# Reading an Antibody Interface on a Helical Transcriptional Regulator

The target is a transcriptional regulator from Salinivibrio, possibly a single domain of it. The binder is an antibody Fv, with a heavy chain (HC) and a light chain (LC), each numbered sequentially from its first residue. All structures and outcomes described here were computed; no experiment stands behind them.

Target sequence: MNNSLNADEMRAELAADAFVAYVRLLSLHSSDKAQAIKEIAGCTGKSEVTVRGWQKRGVQGRDNAVVMCQFAQLRGFYFGIHMLMPTEKVVARYIDIERARLGYAA

Starting design, HC then LC: VH: EVQLVQSGAEVKKPGESLRISCKGSGYRFSMSETSWVRQMPGKGLEWMGRIFPGFSFINYSPSFQGHVTLSADKSISTAYLQWSSLKASDTAIYYCARTRFRGEYYIDSWGQGTLVTVSS VL: DIQMTQSPSSLSASVGDRVTITCRASQSIGNDLNWYQQKPGKAPKLLIYAASNLQSGVPSRFSGRLSGTDFTLTISSLQPEDFATYYCQQAKSKYWTFGQGTKVEIK

This is the structural model for those sequences.
Amino acid sequence: MNNSLNADEMRAELAADAFVAYVRLLSLHSSDKAQAIKEIAGCTGKSEVTVRGWQKRGVQGRDNAVVMCQFAQLRGFYFGIHMLMPTEKVVARYIDIERARLGYAA
Amino acid sequence: EVQLVQSGAEVKKPGESLRISCKGSGYRFSMSETSWVRQMPGKGLEWMGRIFPGFSFINYSPSFQGHVTLSADKSISTAYLQWSSLKASDTAIYYCARTRFRGEYYIDSWGQGTLVTVSS
Amino acid sequence: DIQMTQSPSSLSASVGDRVTITCRASQSIGNDLNWYQQKPGKAPKLLIYAASNLQSGVPSRFSGRLSGTDFTLTISSLQPEDFATYYCQQAKSKYWTFGQGTKVEIK
Repeated sequence: MNNSLNADEMRAELAADAFVAYVRLLSLHSSDKAQAIKEIAGCTGKSEVTVRGWQKRGVQGRDNAVVMCQFAQLRGFYFGIHMLMPTEKVVARYIDIERARLGYAA
Repeated sequence: EVQLVQSGAEVKKPGESLRISCKGSGYRFSMSETSWVRQMPGKGLEWMGRIFPGFSFINYSPSFQGHVTLSADKSISTAYLQWSSLKASDTAIYYCARTRFRGEYYIDSWGQGTLVTVSS
Repeated sequence: DIQMTQSPSSLSASVGDRVTITCRASQSIGNDLNWYQQKPGKAPKLLIYAASNLQSGVPSRFSGRLSGTDFTLTISSLQPEDFATYYCQQAKSKYWTFGQGTKVEIK
């Protein structure tokens, strides 16, 4: 049994999905994924290893998320802080969607 | 289940306009990337461009820039491919396709295709 | 632009044959190469992503390899359902390109 109804796990999954979308979109504004990772590392001051780890956990630290949103604007695309760091309301909505999909059968 | 369902076959004359559609389900459409691929009769696959609806981002293949328009309606999870003035050389099957980009980049799901026939 | 040159353009083979299809990139693309299968009248289907990773549900007789800018798709023992057209596609750049395709026909 997964515990997909757990708020902390849902939040982490949504944050990881958002970070992966950010990397994809930045890669389409740069030369490739490797360059996008370098740019994120540059703007946040984190290592590329740390940045690659966010693909599983989402961006860590609000300061990093704020810098990434500012960097996106400079590169010509929008990414809201609430996308990178899902709010309690967003998490609750996705838990409700998952509960409905499971139908209480699981 | 991820599904992309395209609008039905079209028979048109040169000079007419056309918009075909691709409705995505089973995933977050606005946070996903949709590509369009042309296949002319008896020919191979040609990537036409992509749209990333949640970010108002569109990217055309150099071969198709200025010849087609990509758009989307996030409220109904639908991507569009549009011509303002069709030519006989536009006769082809057109596929929409979703990009998987968690990790490696590839197309993981395809629409069923829309046959567009343009003849006098 | 990154050009993908696929060979052969067609081949004839018998059930049980080992089939190899080659795709060459015009410049380095790492492992950013995908393989798709298309049967007549059907949409393409992903077989292999990132040069060598088998998509879920794809039979183990399919495999992919790379050496430099040369990529191969191998079918170890051709089955009746494998008669189709195969396409490689590079995903390195923002401008995606397909090889011209290889039609595998029954001998």

The starting design lay mainly across target helices, with HC doing most of the work. In CDR-H1, HC Glu33 formed a salt bridge with target Arg24, and HC Arg28 hydrogen-bonded to target Tyr94. In CDR-H2, HC Phe52, Phe55 and Phe57 covered a greasy patch around target Leu25. In CDR-H3, HC Phe101 lay against target Val20, Ala21 and Arg24, while HC Arg102 paired with target Asp17. LC contributed a salt bridge from Lys92 to target Asp32.

## HC p.Glu33Asp

Basically, HC p.Glu33Asp pushed predicted binding far downward, and the starting design remained the best. HC Glu33, in CDR-H1, had held target Arg24 through a salt bridge. With Asp33, the model found no reliable placement on the target. Aspartate keeps the negative charge but is shorter, so reach probably mattered here.

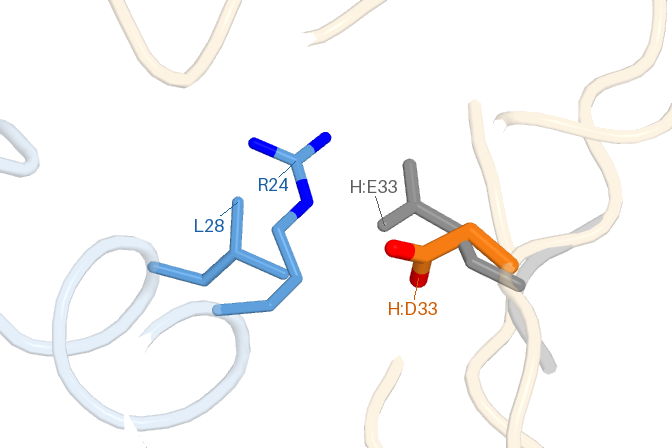
HC p.Glu33Asp, laid onto the earlier design's pose, near target Arg24 and Leu28, with the old side chain in gray, the new one in orange and target residues in blue. In every panel, a dashed line is a polar contact in that particular model; the discussion ignores those that don't recur across predictions.

## HC p.Gly103Ala

Consider HC p.Gly103Ala. Relative to the best design so far, the predicted affinity was neither raised nor lowered, and the starting design was kept. This CDR-H3 residue used its backbone to hydrogen-bond to target Lys33, and Ala103 did the same. The added methyl group is small and left that contact intact, which plausibly explains the tie.

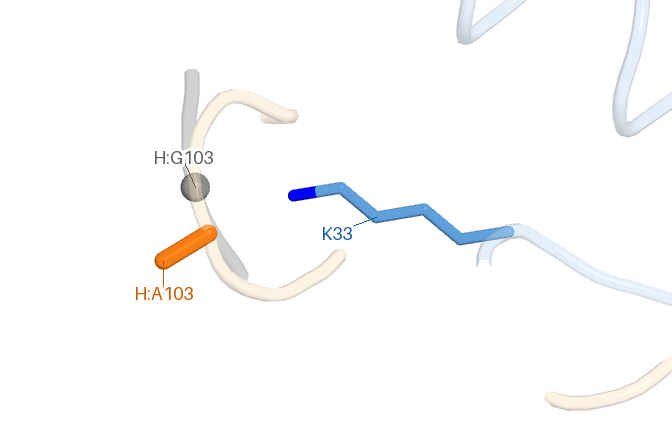
HC p.Gly103Ala beside target Lys33.

## HC p.Phe52Leu/p.Phe55Tyr

Following HC p.Phe52Leu/p.Phe55Tyr, this design was predicted to bind the target more strongly, and it was carried forward. Both residues are in CDR-H2. Leu52 kept contact with target Leu25 but gave up Ala21 and Arg24; Tyr55 kept Leu25 and Phe79 and added Ala21 and Met83. Elsewhere, HC Arg28 gained a salt bridge with target Glu13, and HC Met31 reached target Leu14. The broader contact of Tyr55 may have helped, but the two substitutions cannot be separated.

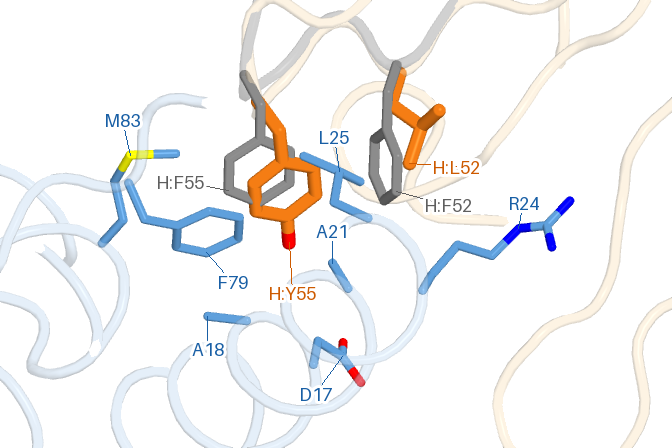
HC p.Phe52Leu/p.Phe55Tyr, with the old binder laid onto the new pose, around target Asp17, Ala18, Ala21, Arg24, Leu25, Phe79 and Met83.

## HC p.Arg28Tyr/p.Met31Trp

Here HC p.Arg28Tyr/p.Met31Trp lowered predicted binding, and the design was set aside. In CDR-H1, Arg28 had paired with target Glu13, while Met31 touched target Leu14 and Asp17. The binder shifted: Tyr28 now met target Arg93 and Ile97, and Trp31 met target His82, Met83 and Val90. HC Phe101 and Arg102 both lost target Val20. Two bulky aromatic rings probably did not fit the earlier arrangement, though the pair hides which mattered more.

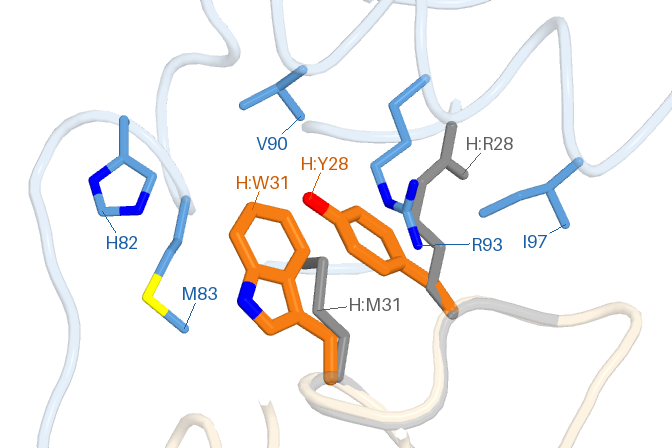
HC p.Arg28Tyr/p.Met31Trp, with the old binder laid onto the new pose, near target His82, Met83, Val90, Arg93 and Ile97.

## HC p.Leu52Lys

For the design carrying HC p.Leu52Lys, the association with the target was predicted to be strongly disfavored relative to the best design so far, which stayed in place. Leu52 had rested against target Leu25; with Lys52, no dependable pose emerged. A positive charge is a poor match for a nonpolar neighbor and for nearby target Arg24, a likely reason for the large loss.

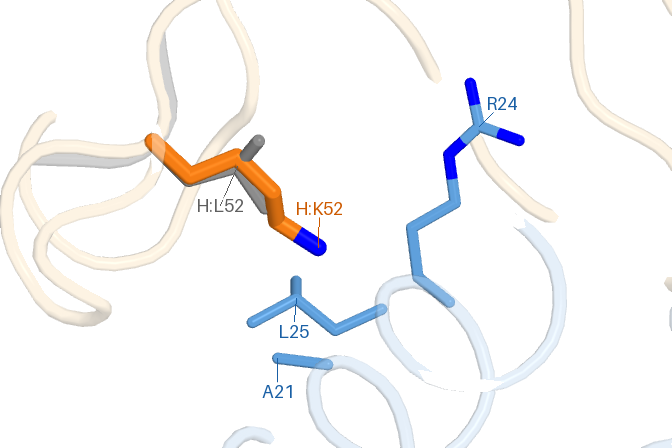
HC p.Leu52Lys, laid onto the earlier design's pose, near target Ala21, Arg24 and Leu25.

## HC p.Arg28Lys

Basically, HC p.Arg28Lys pushed predicted binding nowhere, and the earlier design was retained. Arg28 had a salt bridge with target Glu13, whereas Lys28 made no lasting contact. HC Tyr105 also lost its hydrogen bond to target Ser27. These losses would suggest a decline, so the contacts do not explain the tie; the retained positive charge may have softened the change.

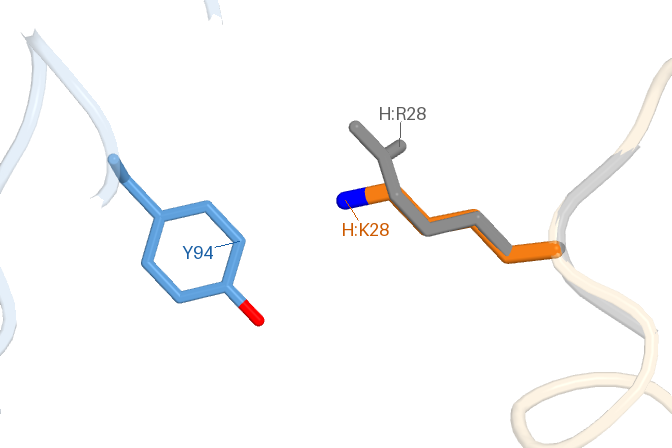
HC p.Arg28Lys, with the old binder laid onto the new pose, near target Tyr94.

## HC p.Phe57Asn

Consider HC p.Phe57Asn. Relative to the best design so far, the predicted affinity was about the same, so nothing was carried forward. In CDR-H2, Phe57 had covered target Leu25, Leu28 and His29. The smaller, polar Asn57 kept only Leu25. The model apparently tolerated the lost ring, but the contacts do not show what compensated for it.

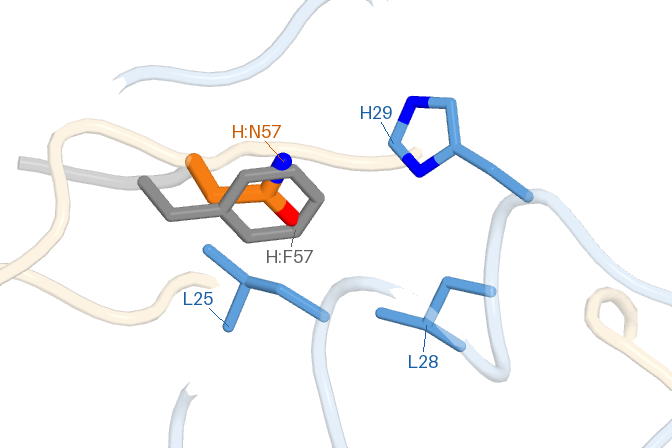
HC p.Phe57Asn near target Leu25, Leu28 and His29.

## HC p.Phe57Tyr

Following HC p.Phe57Tyr, this design was predicted to bind the target more strongly, and it became the best design so far. Tyr57 preserved the contacts with target Leu25, Leu28 and His29, added target Phe77, and hydrogen-bonded to His29. HC Tyr55 lost Met83, and HC Arg102 lost its backbone hydrogen bond to target Lys33. Tyrosine combines an aromatic ring with a polar hydroxyl, which probably suits this mixed surface.

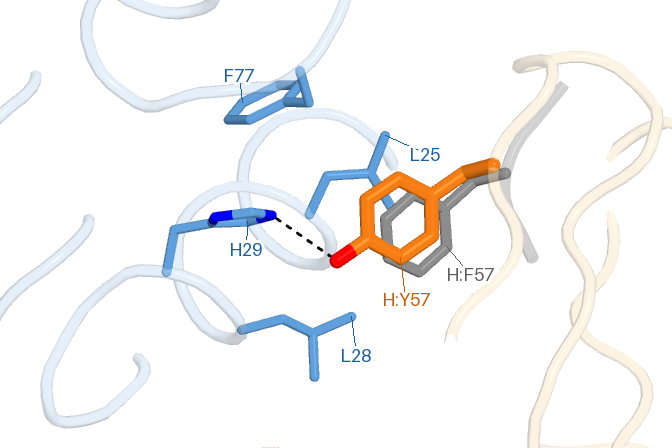
HC p.Phe57Tyr near target Leu25, Leu28, His29 and Phe77.

## HC p.Tyr27Trp/p.Glu33Pro

Here HC p.Tyr27Trp/p.Glu33Pro lowered predicted binding by a wide margin, and the design was rejected. Tyr27 had only grazed target Arg101, but Glu33 held the salt bridge with target Arg24. No trustworthy pose survived. Proline carries no charge to pair with Arg24, a likely contributor, although this pair alone could not assign the blame.

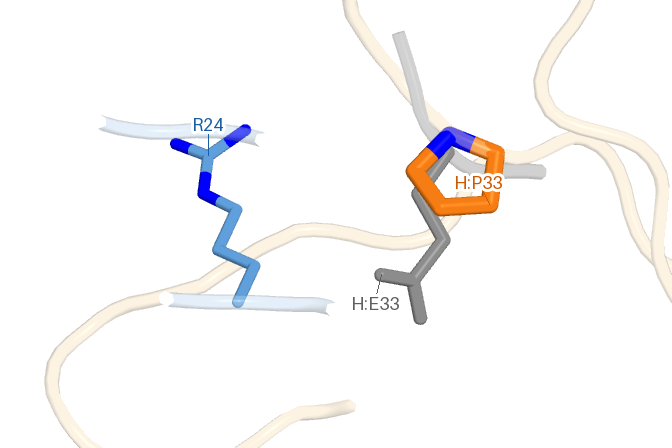
The HC p.Glu33Pro part of the pair, near target Arg24.

## HC p.Gly54Asp/p.Tyr55Val

For the design carrying HC p.Gly54Asp/p.Tyr55Val, the association with the target was predicted to be strongly disfavored relative to the best design so far, which was kept. At the tip of CDR-H2, residue 54 made only marginal contact with target Met83 before and after. Val55 kept target Phe79 and gained Leu25 but lost Ala21. Loss of the aromatic ring may have hurt, as may the new negative charge; the pair does not distinguish them.

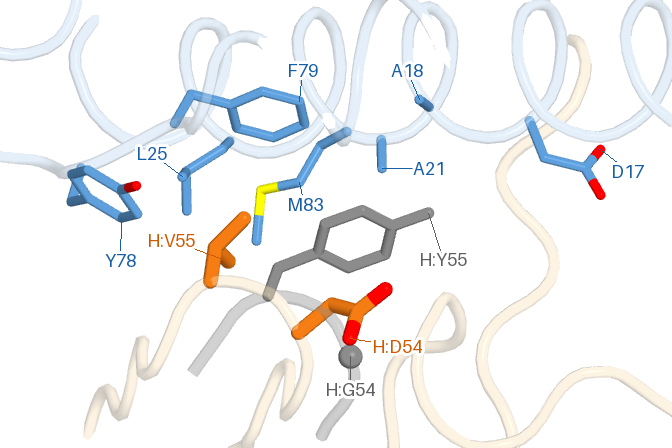
HC p.Gly54Asp/p.Tyr55Val near target Asp17, Ala18, Ala21, Leu25, Tyr78, Phe79 and Met83.

## HC p.Leu52Pro

Basically, HC p.Leu52Pro pushed predicted binding downward, and the earlier design stayed. Pro52 still touched target Leu25 and even added Leu28. Nearby, however, HC Met31 lost target Leu14 and Asp17, and HC Arg28 exchanged a salt bridge with target Glu98 for contacts with Leu14 and Tyr94. The local contacts at residue 52 do not account for the decline.

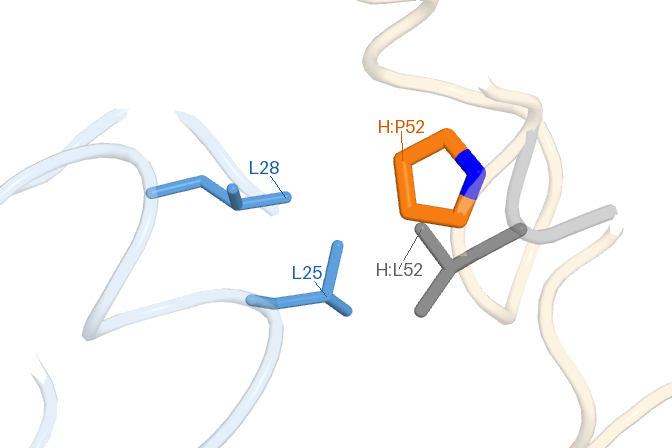
HC p.Leu52Pro, with the old binder laid onto the new pose, near target Leu25 and Leu28.

## HC p.Gly54Gln/p.Phe101Met

Consider HC p.Gly54Gln/p.Phe101Met. Relative to the best design so far, the predicted affinity was raised, and this design was carried forward. Gln54 made no more than the slight contact Gly54 had with target Met83. In CDR-H3, Met101 kept target Ala21 and Arg24 but released Val20. HC Tyr55 regained target Met83, and HC Met31 gained Ala18. Methionine remains nonpolar, which fits the retained contacts, but neither substitution can claim the gain alone.

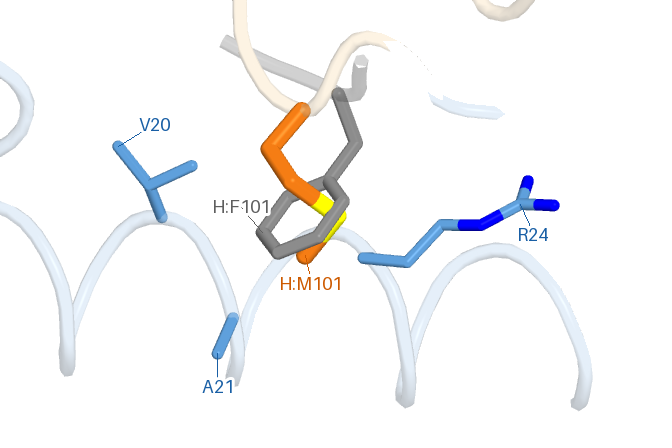
The HC p.Phe101Met part of the pair, near target Val20, Ala21 and Arg24.

## HC p.Glu33Asp, in the new background

Following HC p.Glu33Asp, this design was predicted to bind the target far more weakly, and it was not kept. This time Asp33 did form the salt bridge with target Arg24, just as Glu33 had. The listed contact therefore does not explain the loss; the shorter side chain may hold the pairing less favorably.

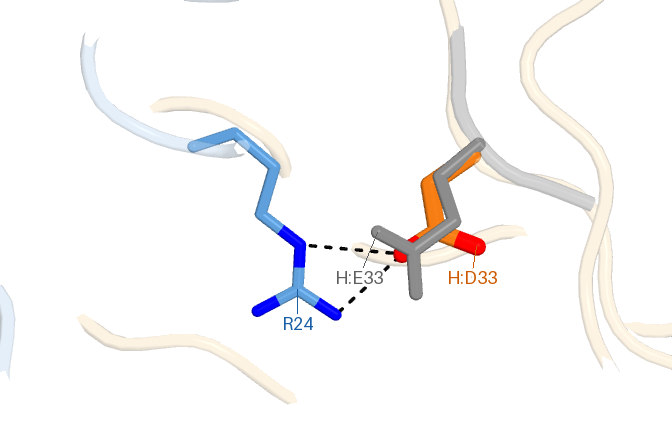
HC p.Glu33Asp beside target Arg24.

## LC p.Asn53Lys

Here LC p.Asn53Lys kept predicted binding steady, and the best design so far was unchanged. This CDR-L2 residue had no lasting target contact as asparagine and none as lysine. Its distance from the interface probably explains why even a new charge made little difference.

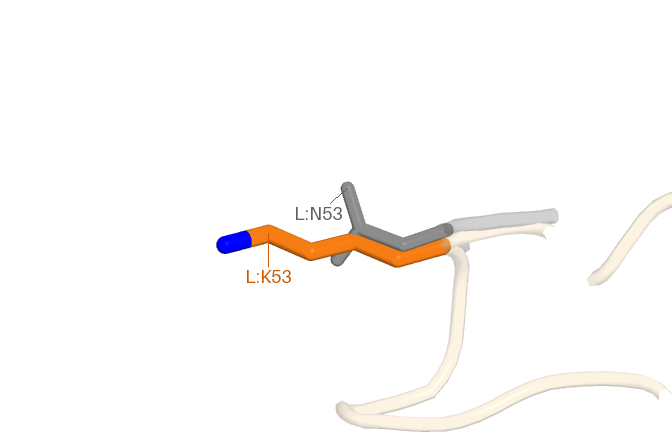
LC p.Asn53Lys, with no target residue close enough to be drawn.

## HC p.Glu33Pro

For the design carrying HC p.Glu33Pro, the association with the target was predicted to be strongly disfavored relative to the best design so far, which remained in place. Without HC Tyr27 changing as well, Pro33 still left the model with no convincing pose. Losing the charge opposite target Arg24 is again the likely reason.

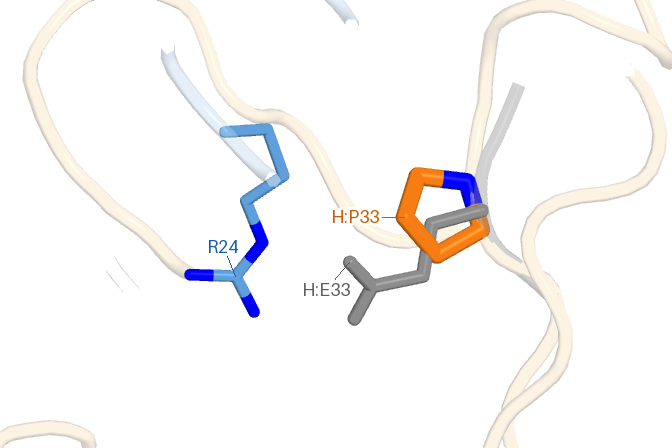
HC p.Glu33Pro, laid onto the earlier design's pose, near target Arg24.

## HC p.Asn59Val/p.Thr99Asp

Basically, HC p.Asn59Val/p.Thr99Asp pushed predicted binding downward, and the design was dropped. Residue 59, in CDR-H2, stayed at the fringe of target Leu28; residue 99, in CDR-H3, stayed at the fringe of target Arg24. The visible losses were elsewhere: HC Arg50 left target Leu28, and HC Leu52 left target Leu25. Weaker nonpolar contact may have contributed, but the cause cannot be assigned to either substitution.

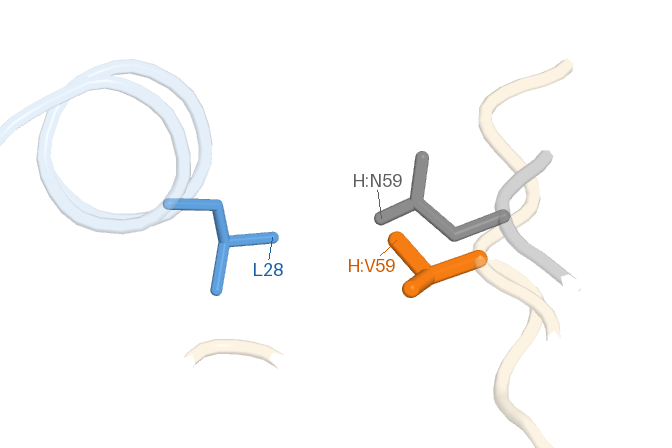
The HC p.Asn59Val part of the pair, near target Leu28.

## HC p.Leu52Tyr/p.Thr99Glu

Consider HC p.Leu52Tyr/p.Thr99Glu. Relative to the best design so far, the predicted affinity was lowered greatly, and the design was not adopted. Tyr52 touched target Ala21 as well as Leu25, and Glu99 formed a salt bridge with target Arg24. Yet HC Arg28 and Met31 lost target Leu14, and Met31 also lost Ala18. The larger Tyr52 may have disturbed these neighbors, but the gained contacts leave the size of the drop unexplained.

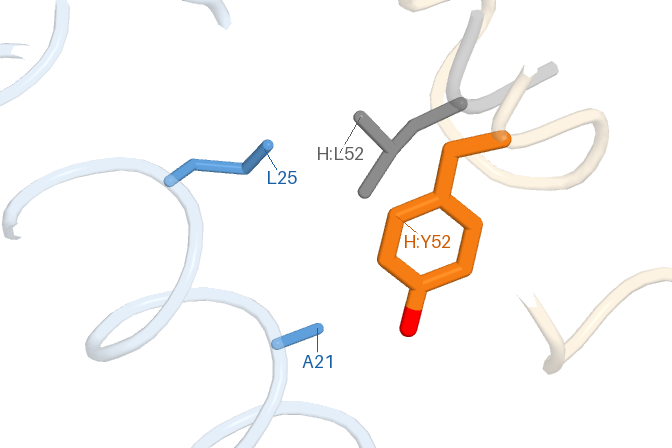
The HC p.Leu52Tyr part of the pair, near target Ala21 and Leu25.

## The best design overall

The overall best was the design that introduced HC p.Gly54Gln/p.Phe101Met on top of HC p.Phe52Leu/p.Phe55Tyr and HC p.Phe57Tyr. It was predicted to bind far better than the starting design.

Final design, HC then LC: VH: EVQLVQSGAEVKKPGESLRISCKGSGYRFSMSETSWVRQMPGKGLEWMGRILPQYSYINYSPSFQGHVTLSADKSISTAYLQWSSLKASDTAIYYCARTRMRGEYYIDSWGQGTLVTVSS VL: DIQMTQSPSSLSASVGDRVTITCRASQSIGNDLNWYQQKPGKAPKLLIYAASNLQSGVPSRFSGRLSGTDFTLTISSLQPEDFATYYCQQAKSKYWTFGQGTKVEIK

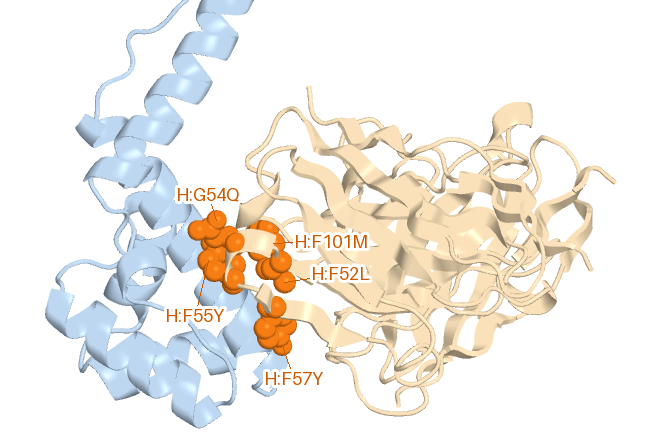
The whole final complex, with the target in pale blue, the binder in pale orange and the side chains that differ from the start shown as orange spheres.

## What this target wants from a binder

The predictions favor a glutamate at HC 33, facing target Arg24. Aspartate and proline each brought a large predicted loss on their own, so both charge and length appear to matter, and a salt bridge in the model is no guarantee of success.

CDR-H2 needs nonpolar and aromatic surface against target Leu25 and its neighbors. At HC 52, leucine is favored; lysine and proline each lowered the prediction, and tyrosine fell with a partner. At HC 55, tyrosine is the best-supported choice, though its rise and valine's fall both came in pairs. At HC 57, tyrosine has the clearest support, having improved the prediction alone, while phenylalanine and asparagine were about equal.

In CDR-H3, methionine at HC 101 is favored together with glutamine at HC 54, their separate shares unknown. HC 103 works through its backbone and tolerates alanine. Acidic residues at HC 99 are best treated cautiously, since both appeared in losing pairs. HC Arg102 and LC Lys92 pair with target Asp17 and Asp32, but neither was varied.

HC 28 accepts lysine in place of arginine; replacing it with tyrosine alongside tryptophan at HC 31 was unfavorable. LC 53 lies outside the contact area and offers little leverage. Overall, the predictions favor keeping the charge pairing at HC 33 and refining the CDR-H2 surface, while avoiding a positive charge at HC 52.